Scientist: The target is the head-tail joining protein: MTTEERLLEELTIDDFRNRLTILYPKAAIDSRGNEIISYREGPIVWAYVEVHATGMSTSNSESHITRKILLVFRYRTDLSPETHFRVNGEIYVPISPPTDACGRHKYTYVECVEEVKNL
The starting nanobody, numbered sequentially like the target, is: DVQLVESGGGLVQAGGSLRVSCAASGRGASRRNLGWFRQAPGKEREFVAAINSSGTNTYYADSVKGRFTISRDSAKNTVYLQMNSLKPEDTAVYYCAAQYVWLLYLHSDPEIYYYWGQGTQVTVSS

Predicted structure:
Amino acid sequence: MTTEERLLEELTIDDFRNRLTILYPKAAIDSRGNEIISYREGPIVWAYVEVHATGMSTSNSESHITRKILLVFRYRTDLSPETHFRVNGEIYVPISPPTDACGRHKYTYVECVEEVKNL
Amino acid sequence: DVQLVESGGGLVQAGGSLRVSCAASGRGASRRNLGWFRQAPGKEREFVAAINSSGTNTYYADSVKGRFTISRDSAKNTVYLQMNSLKPEDTAVYYCAAQYVWLLYLHSDPEIYYYWGQGTQVTVSS
Repeated sequence: MTTEERLLEELTIDDFRNRLTILYPKAAIDSRGNEIISYREGPIVWAYVEVHATGMSTSNSESHITRKILLVFRYRTDLSPETHFRVNGEIYVPISPPTDACGRHKYTYVECVEEVKNL
Repeated sequence: DVQLVESGGGLVQAGGSLRVSCAASGRGASRRNLGWFRQAPGKEREFVAAINSSGTNTYYADSVKGRFTISRDSAKNTVYLQMNSLKPEDTAVYYCAAQYVWLLYLHSDPEIYYYWGQGTQVTVSS
């Protein structure tokens, strides 16, 4: 059974328990001159969240723990590659395109990775 | 949208040097973190090095630290991997990879990378 088929067959309305804020990122500079991301908040939707893995990443030789998750919500056509997501206070960035599950126009799903929240 | 084309592979003696290149093109290519991976026959693809879009941050696998240098020419949208002190175990197909969107951190996990080149062969003879 594919992931898309599982989502369509197994999810019910009660599984969509997380508030997901759609975020539109914009490059910005902090008071020290460092490049950061600022966000314009978009709509809030109810989402299903599935943790797929925890991994390591690095910035400037510092190691960071990051989570990979699957986000699922009602079908939408207004997402772009630059769309980010806030769920439970953490920011998630797509690692692949948001996808219409089996083309059924019921659920959109997207695989994401957590970025550190001190942006 | 992003296309990655590797070049510069070849045959080199152990202890020698070689530079491979990855030319990135397409929408948003200059704003992507890029990574190098390699795969030897019968082995899993392994992380080599990564560099952020501005070229200011780098991340190296322990097996290449001190021998390999990743760099970036933003004007040409090209990433380089300078490989010094080459060993026979560095023999592999070297792949360039890019993330789907801009990410703040550099990642060694190939599942984080969405766009992939076709690879360039590097062969190190004794």

Colleague: Every structure and outcome here comes from a prediction model, with no laboratory measurement.

Scientist: What is the expected effect of Leu106Ser+Tyr114Thr, both in the binder's CDR3?

Colleague: It is expected to diminish binding. Position 106 loses its backbone hydrogen bond with target Thr58, while Thr114 leaves target Ser96 and Pro97 to hydrogen-bond with the backbone of Ile95. The whole pose shifts, so neither swap can be blamed alone.

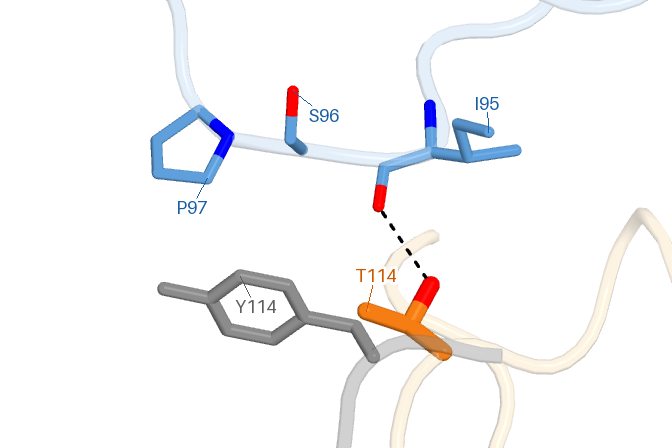
Tyr114Thr near target Ile95, Ser96 and Pro97, with the old side chain gray, the new one orange and target residues blue. Dashes in these pictures mark polar contacts in a single prediction; some don't hold up in repeat predictions, and the text doesn't count them.

Scientist: Which way does Leu106Met shift affinity?

Colleague: Neither way; predicted affinity is about unchanged, and the parent stays. Methionine keeps the bond with target Thr58, which runs from backbone to backbone and needs no particular side-chain group.

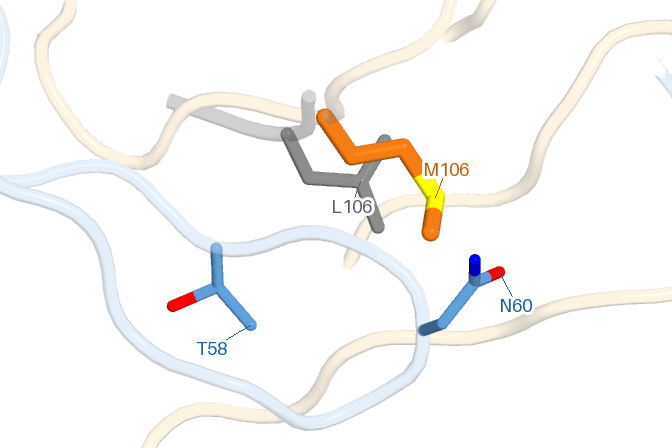
Leu106Met near target Thr58 and Asn60.

Scientist: Does Tyr100Asp+Leu106Phe make a better or worse binder?

Colleague: A far worse one, as predicted, with no reliable pose. In CDR3, the parent's Tyr100 lies against target Pro81 and Pro94 through Pro97. A small, charged aspartate probably suits that proline-rich surface poorly, though Phe106 may contribute.

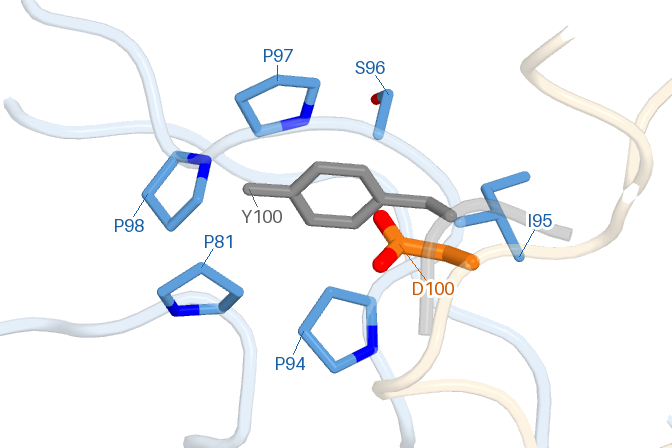
Tyr100Asp laid onto the parent's pose, near target Pro81 and Pro94 through Pro98.

Scientist: What should I expect from Tyr59Leu+Leu103Gly+Tyr114Leu?

Colleague: Binding is expected to fall sharply, and again the binder cannot be placed with confidence. In the parent, Tyr59 in CDR2 touches target Thr58, Leu103 touches Val93, Val113 and Glu115, and Tyr114 covers Ser96 and Pro97. Shrinking all three plausibly removes too much packing.

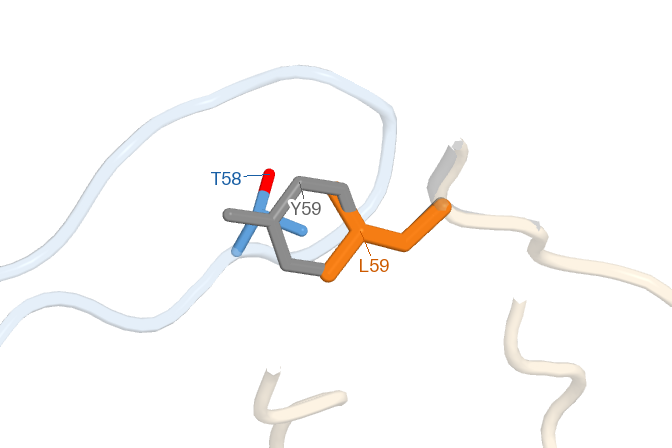
Tyr59Leu laid onto the parent's pose, near target Thr58.

Scientist: Where does Leu104Arg, in CDR3, move affinity?

Colleague: Upward, by prediction, and this candidate becomes the parent. Leucine rests against target Leu119 and bonds to Glu115 through its backbone. Arginine gives up the Leu119 contact here, but keeps that bond and adds another to Glu115's backbone. A long, positive hydrogen-bond donor seems well suited beside this acidic residue.

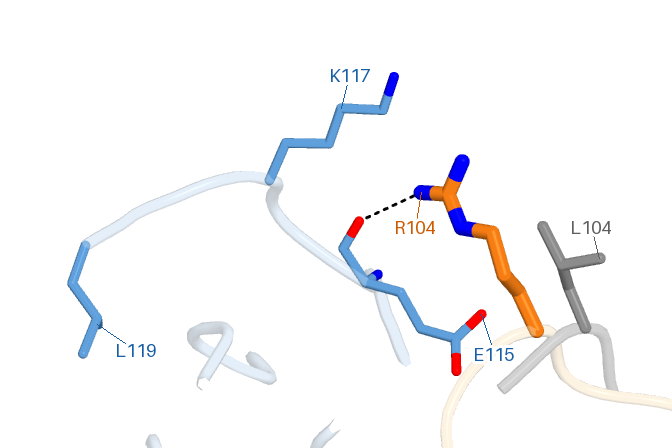
Leu104Arg near target Glu115, Lys117 and Leu119.

Scientist: How does the binder fare with Tyr59Trp+Tyr105Gln+Glu111Trp?

Colleague: It is a better binder in the model, and all three swaps carry forward. Trp59 spreads from target Thr58 onto Met56 and Ser57. Gln105 makes fewer contacts than tyrosine, touching target Ser57 and Val116. Trp111 trades a salt bridge with target Lys68 for packing against Ala53, Thr54, Lys68, Ile95 and Val113.

Binder Asp109 also loses its Lys68 bridge, while binder Ser108 gains a backbone bond with target Met56. Broader packing may outweigh the lost charge pairs, but no swap is isolated.

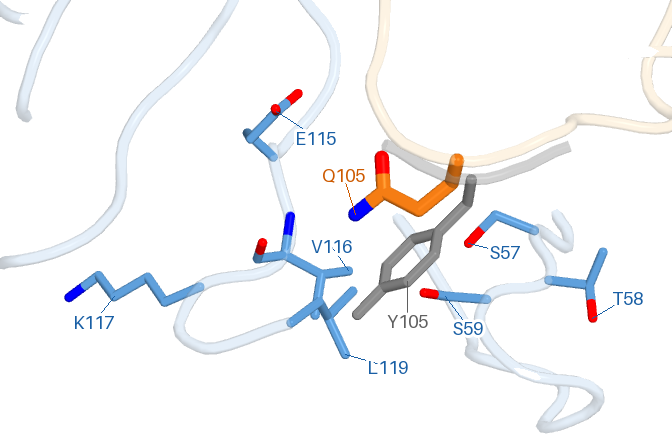
Tyr105Gln near target Ser57, Thr58, Ser59, Glu115 and Val116.

Scientist: What does Arg104Tyr+Tyr114Met do to binding?

Colleague: It is expected to diminish it greatly. Tyr104 still touches target Glu115, but loses the salt bridge that arginine makes there in this parent, along with a hydrogen bond to Val116's backbone. Met114 keeps target Ser96 and Pro97 and adds Ile95. I suspect the lost charge, although the missing ring at 114 could matter too.

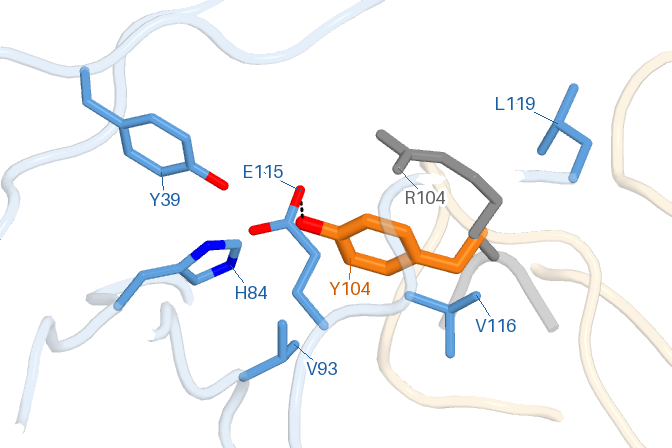
Arg104Tyr near target Val93, Glu115, Val116 and Leu119.

Scientist: In which direction does Trp59Tyr+Gln105Ile+Trp111Asp take affinity?

Colleague: Downward; predicted affinity drops, so the parent stands. Tyr59 reaches only target Thr58, and Ile105 adds target Ser59. Asp111 and Asp109 form salt bridges with target Lys68, but the broad Trp111 packing and the bonds to Met56's backbone disappear. This suggests that pairing charges with Lys68 does not replace those contacts.

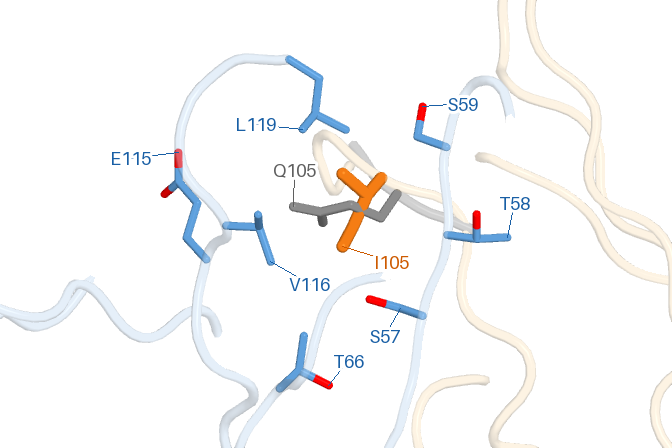
Gln105Ile near target Ser57, Ser59 and Val116.

Scientist: Is the binder better or worse with Asp109Gly?

Colleague: Worse, the prediction says, and we keep aspartate. In CDR3 it sits against target Gly55 and hydrogen-bonds to Met56's backbone. Glycine only grazes Met56, and binder Trp111 loses target Ala53. The side chain probably helps fasten the loop to this strand.

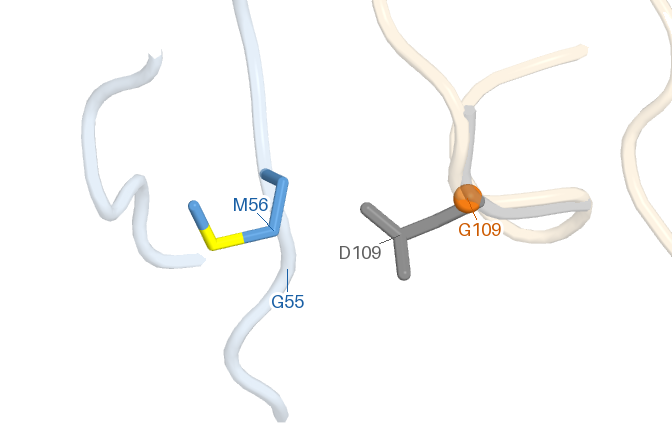
Asp109Gly near target Gly55 and Met56.

Scientist: What is the expected effect of Gln99Pro, at the start of CDR3?

Colleague: It is expected to enhance binding, and it joins the parent. Neither residue touches the target steadily, and binder Leu103 even loses target Val113, so contacts do not explain the gain. Proline may restrict the loop to a useful shape.

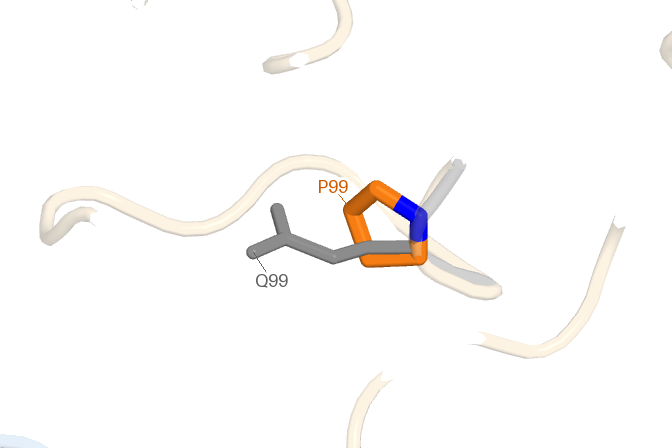
Gln99Pro, with no target residue close enough to draw.

Scientist: Does Tyr114Phe push affinity up or down?

Colleague: Neither; computed affinity holds about level, and tyrosine stays. Phenylalanine covers the same target Ser96 and Pro97, so the hydroxyl looks dispensable.

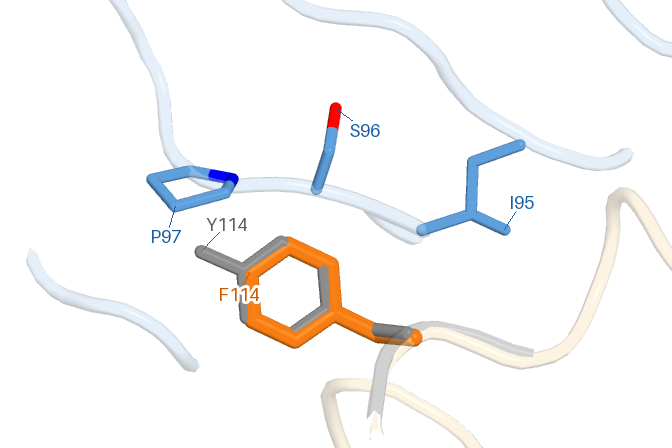
Tyr114Phe near target Ile95, Ser96 and Pro97.

Scientist: And how does Thr56Gly, in CDR2, compare?

Colleague: It is predicted to stay comparable, and is not kept. This binder position has no lasting target contact before or after the swap.

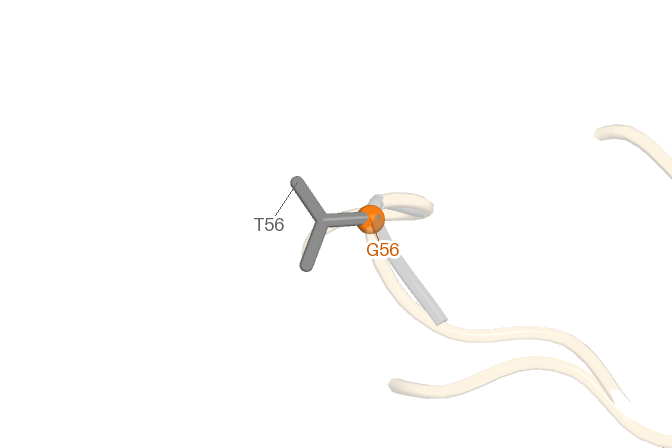
Thr56Gly, with no target residue close enough to draw.

Scientist: What do you expect from Val101Thr, in CDR3?

Colleague: No real effect on predicted binding, so valine remains. Threonine, similar in shape, keeps the contact with target Pro81 and adds a hydrogen bond to its backbone. That bond may merely repay the cost of taking a hydroxyl out of water.

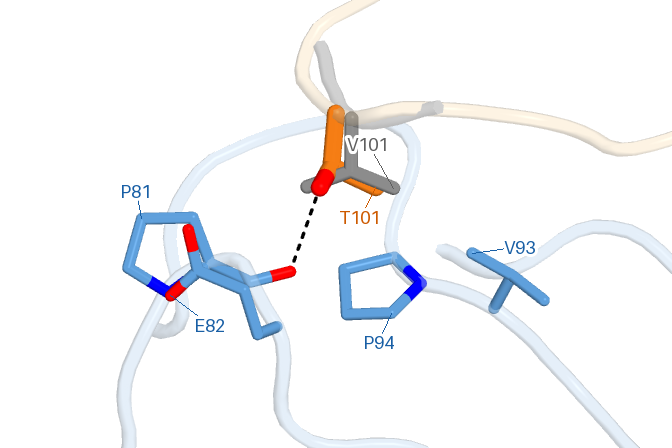
Val101Thr near target Pro81, Glu82, Val93 and Pro94.

Scientist: Which way does affinity go with Tyr100Phe?

Colleague: Neither way, in the model, and the parent is unchanged. Phenylalanine retains target Pro81 and Pro94 through Pro97. Aromatic faces pack well against prolines, and the ring appears to do the work.

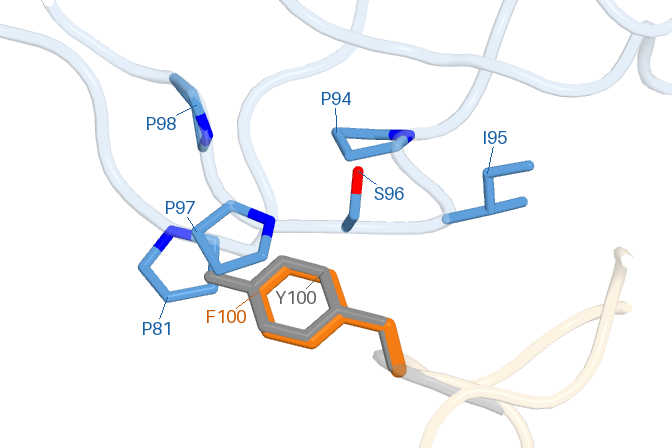
Tyr100Phe near target Pro81 and Pro94 through Pro98.

Scientist: Does Tyr100Phe+Leu103Arg give a better or worse binder?

Colleague: A worse one, by prediction, so we leave it. Phe100 keeps its contacts and is neutral alone, which points to Arg103. Where leucine touches target Val93, arginine touches and hydrogen-bonds to the backbones of both Val93 and Val113, while binder Trp111 loses target Ile95. Despite the added bonds, a charge between these valines is probably costly.

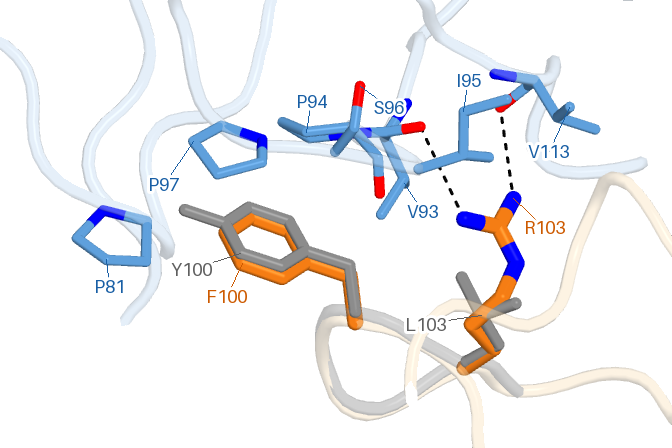
Tyr100Phe+Leu103Arg near target Pro81, Val93, Ile95, Pro97 and Val113.

Scientist: What effect should Trp102Tyr+Ile112Val have, both in CDR3?

Colleague: It is expected to enhance binding, and gives us a new parent. Tyr102 meets target Ile37 as tryptophan does. Val112 only brushes target Ile95 and Val113, whereas isoleucine packs against Val113. These contacts offer no clear reason; smaller side chains might let the loop settle, but neither swap is tested alone.

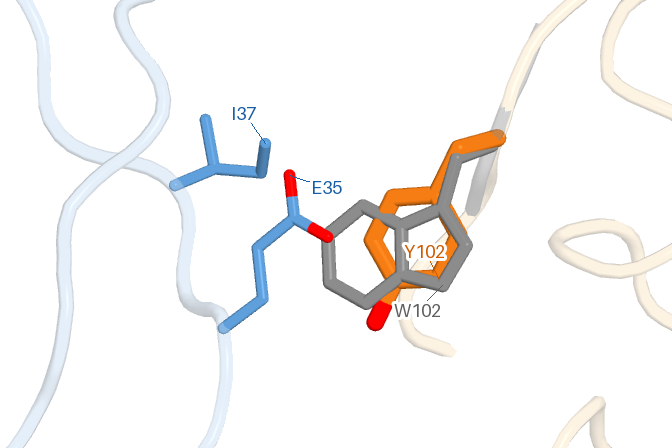
Trp102Tyr near target Glu35 and Ile37.

Scientist: Where does Tyr100Phe+Val112Tyr send affinity?

Colleague: Steeply downward in the prediction, so the parent holds. Phe100 again keeps its contacts, making Tyr112 the likelier cause. It hydrogen-bonds to target Thr66 and presses against Val113, but binder Val101, Arg104 and Gln105 lose packing with target Pro81, Glu115 and Ser57, respectively. The large ring may displace the loop.

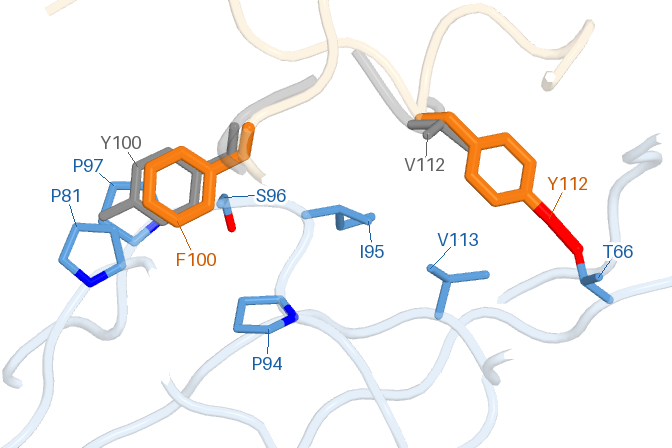
Tyr100Phe+Val112Tyr near target Thr66, Pro81, Ile95, Pro97 and Val113.

Scientist: Is Gln105Val better or worse?

Colleague: Neither; modelled binding stays comparable, and glutamine remains. Valine keeps target Val116 and gains Ser59, but gives up Ser57, Leu119 and a hydrogen bond to Val116's backbone. Those contacts seem replaceable.

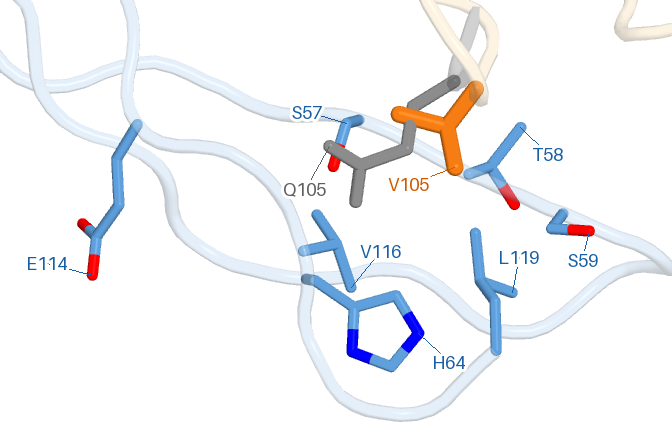
Gln105Val near target Ser57, Ser59, Val116 and Leu119.

Scientist: Which design comes out best overall?

Colleague: The one carrying Tyr59Trp+Gln99Pro+Trp102Tyr+Leu104Arg+Tyr105Gln+Glu111Trp+Ile112Val. It has a confidently modelled interface and is predicted to bind far better than the start: DVQLVESGGGLVQAGGSLRVSCAASGRGASRRNLGWFRQAPGKEREFVAAINSSGTNTWYADSVKGRFTISRDSAKNTVYLQMNSLKPEDTAVYYCAAPYVYLRQLHSDPWVYYYWGQGTQVTVSS

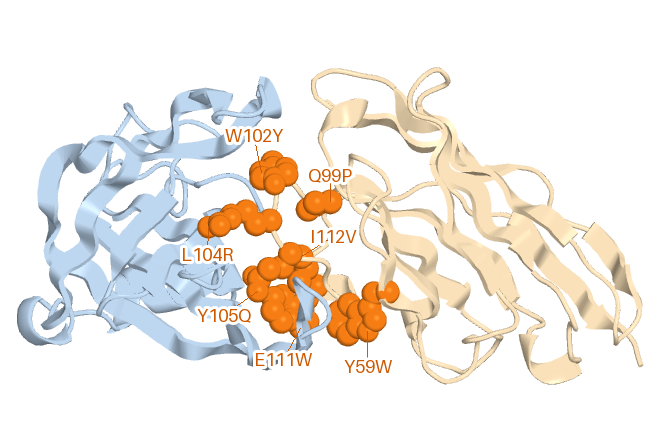
The final complex, with the target pale blue, the binder pale orange and side chains that differ from the start as orange spheres.

Scientist: So what does this target want from a binder?

Colleague: The predictions favor an interface carried mostly by CDR3. They favor aromatic rings at binder 100 and 114, tyrosine or phenylalanine, over the target's proline-rich patch, with nonpolar Leu103 against target Val93 and Val113 and positive Arg104 beside target Glu115. Along the target strand from Ala53 to Thr58, they favor backbone pairing through binder 106 and 108, and a hydrogen bond from Asp109. Tryptophans at binder 59 and 111 add broad packing, though their support comes from combined swaps, as does that for Tyr102 and Val112. Pro99 helps without touching the target, and binder 56, 101 and 105 tolerate the single swaps tried.

The predictions discourage arginine at 103, glycine at 109 and a bulky ring at 112. Less directly, they argue against aspartate at 100, removing the charge at 104, shrinking several packing residues together, or trading the packing of Trp111 for a salt bridge with target Lys68.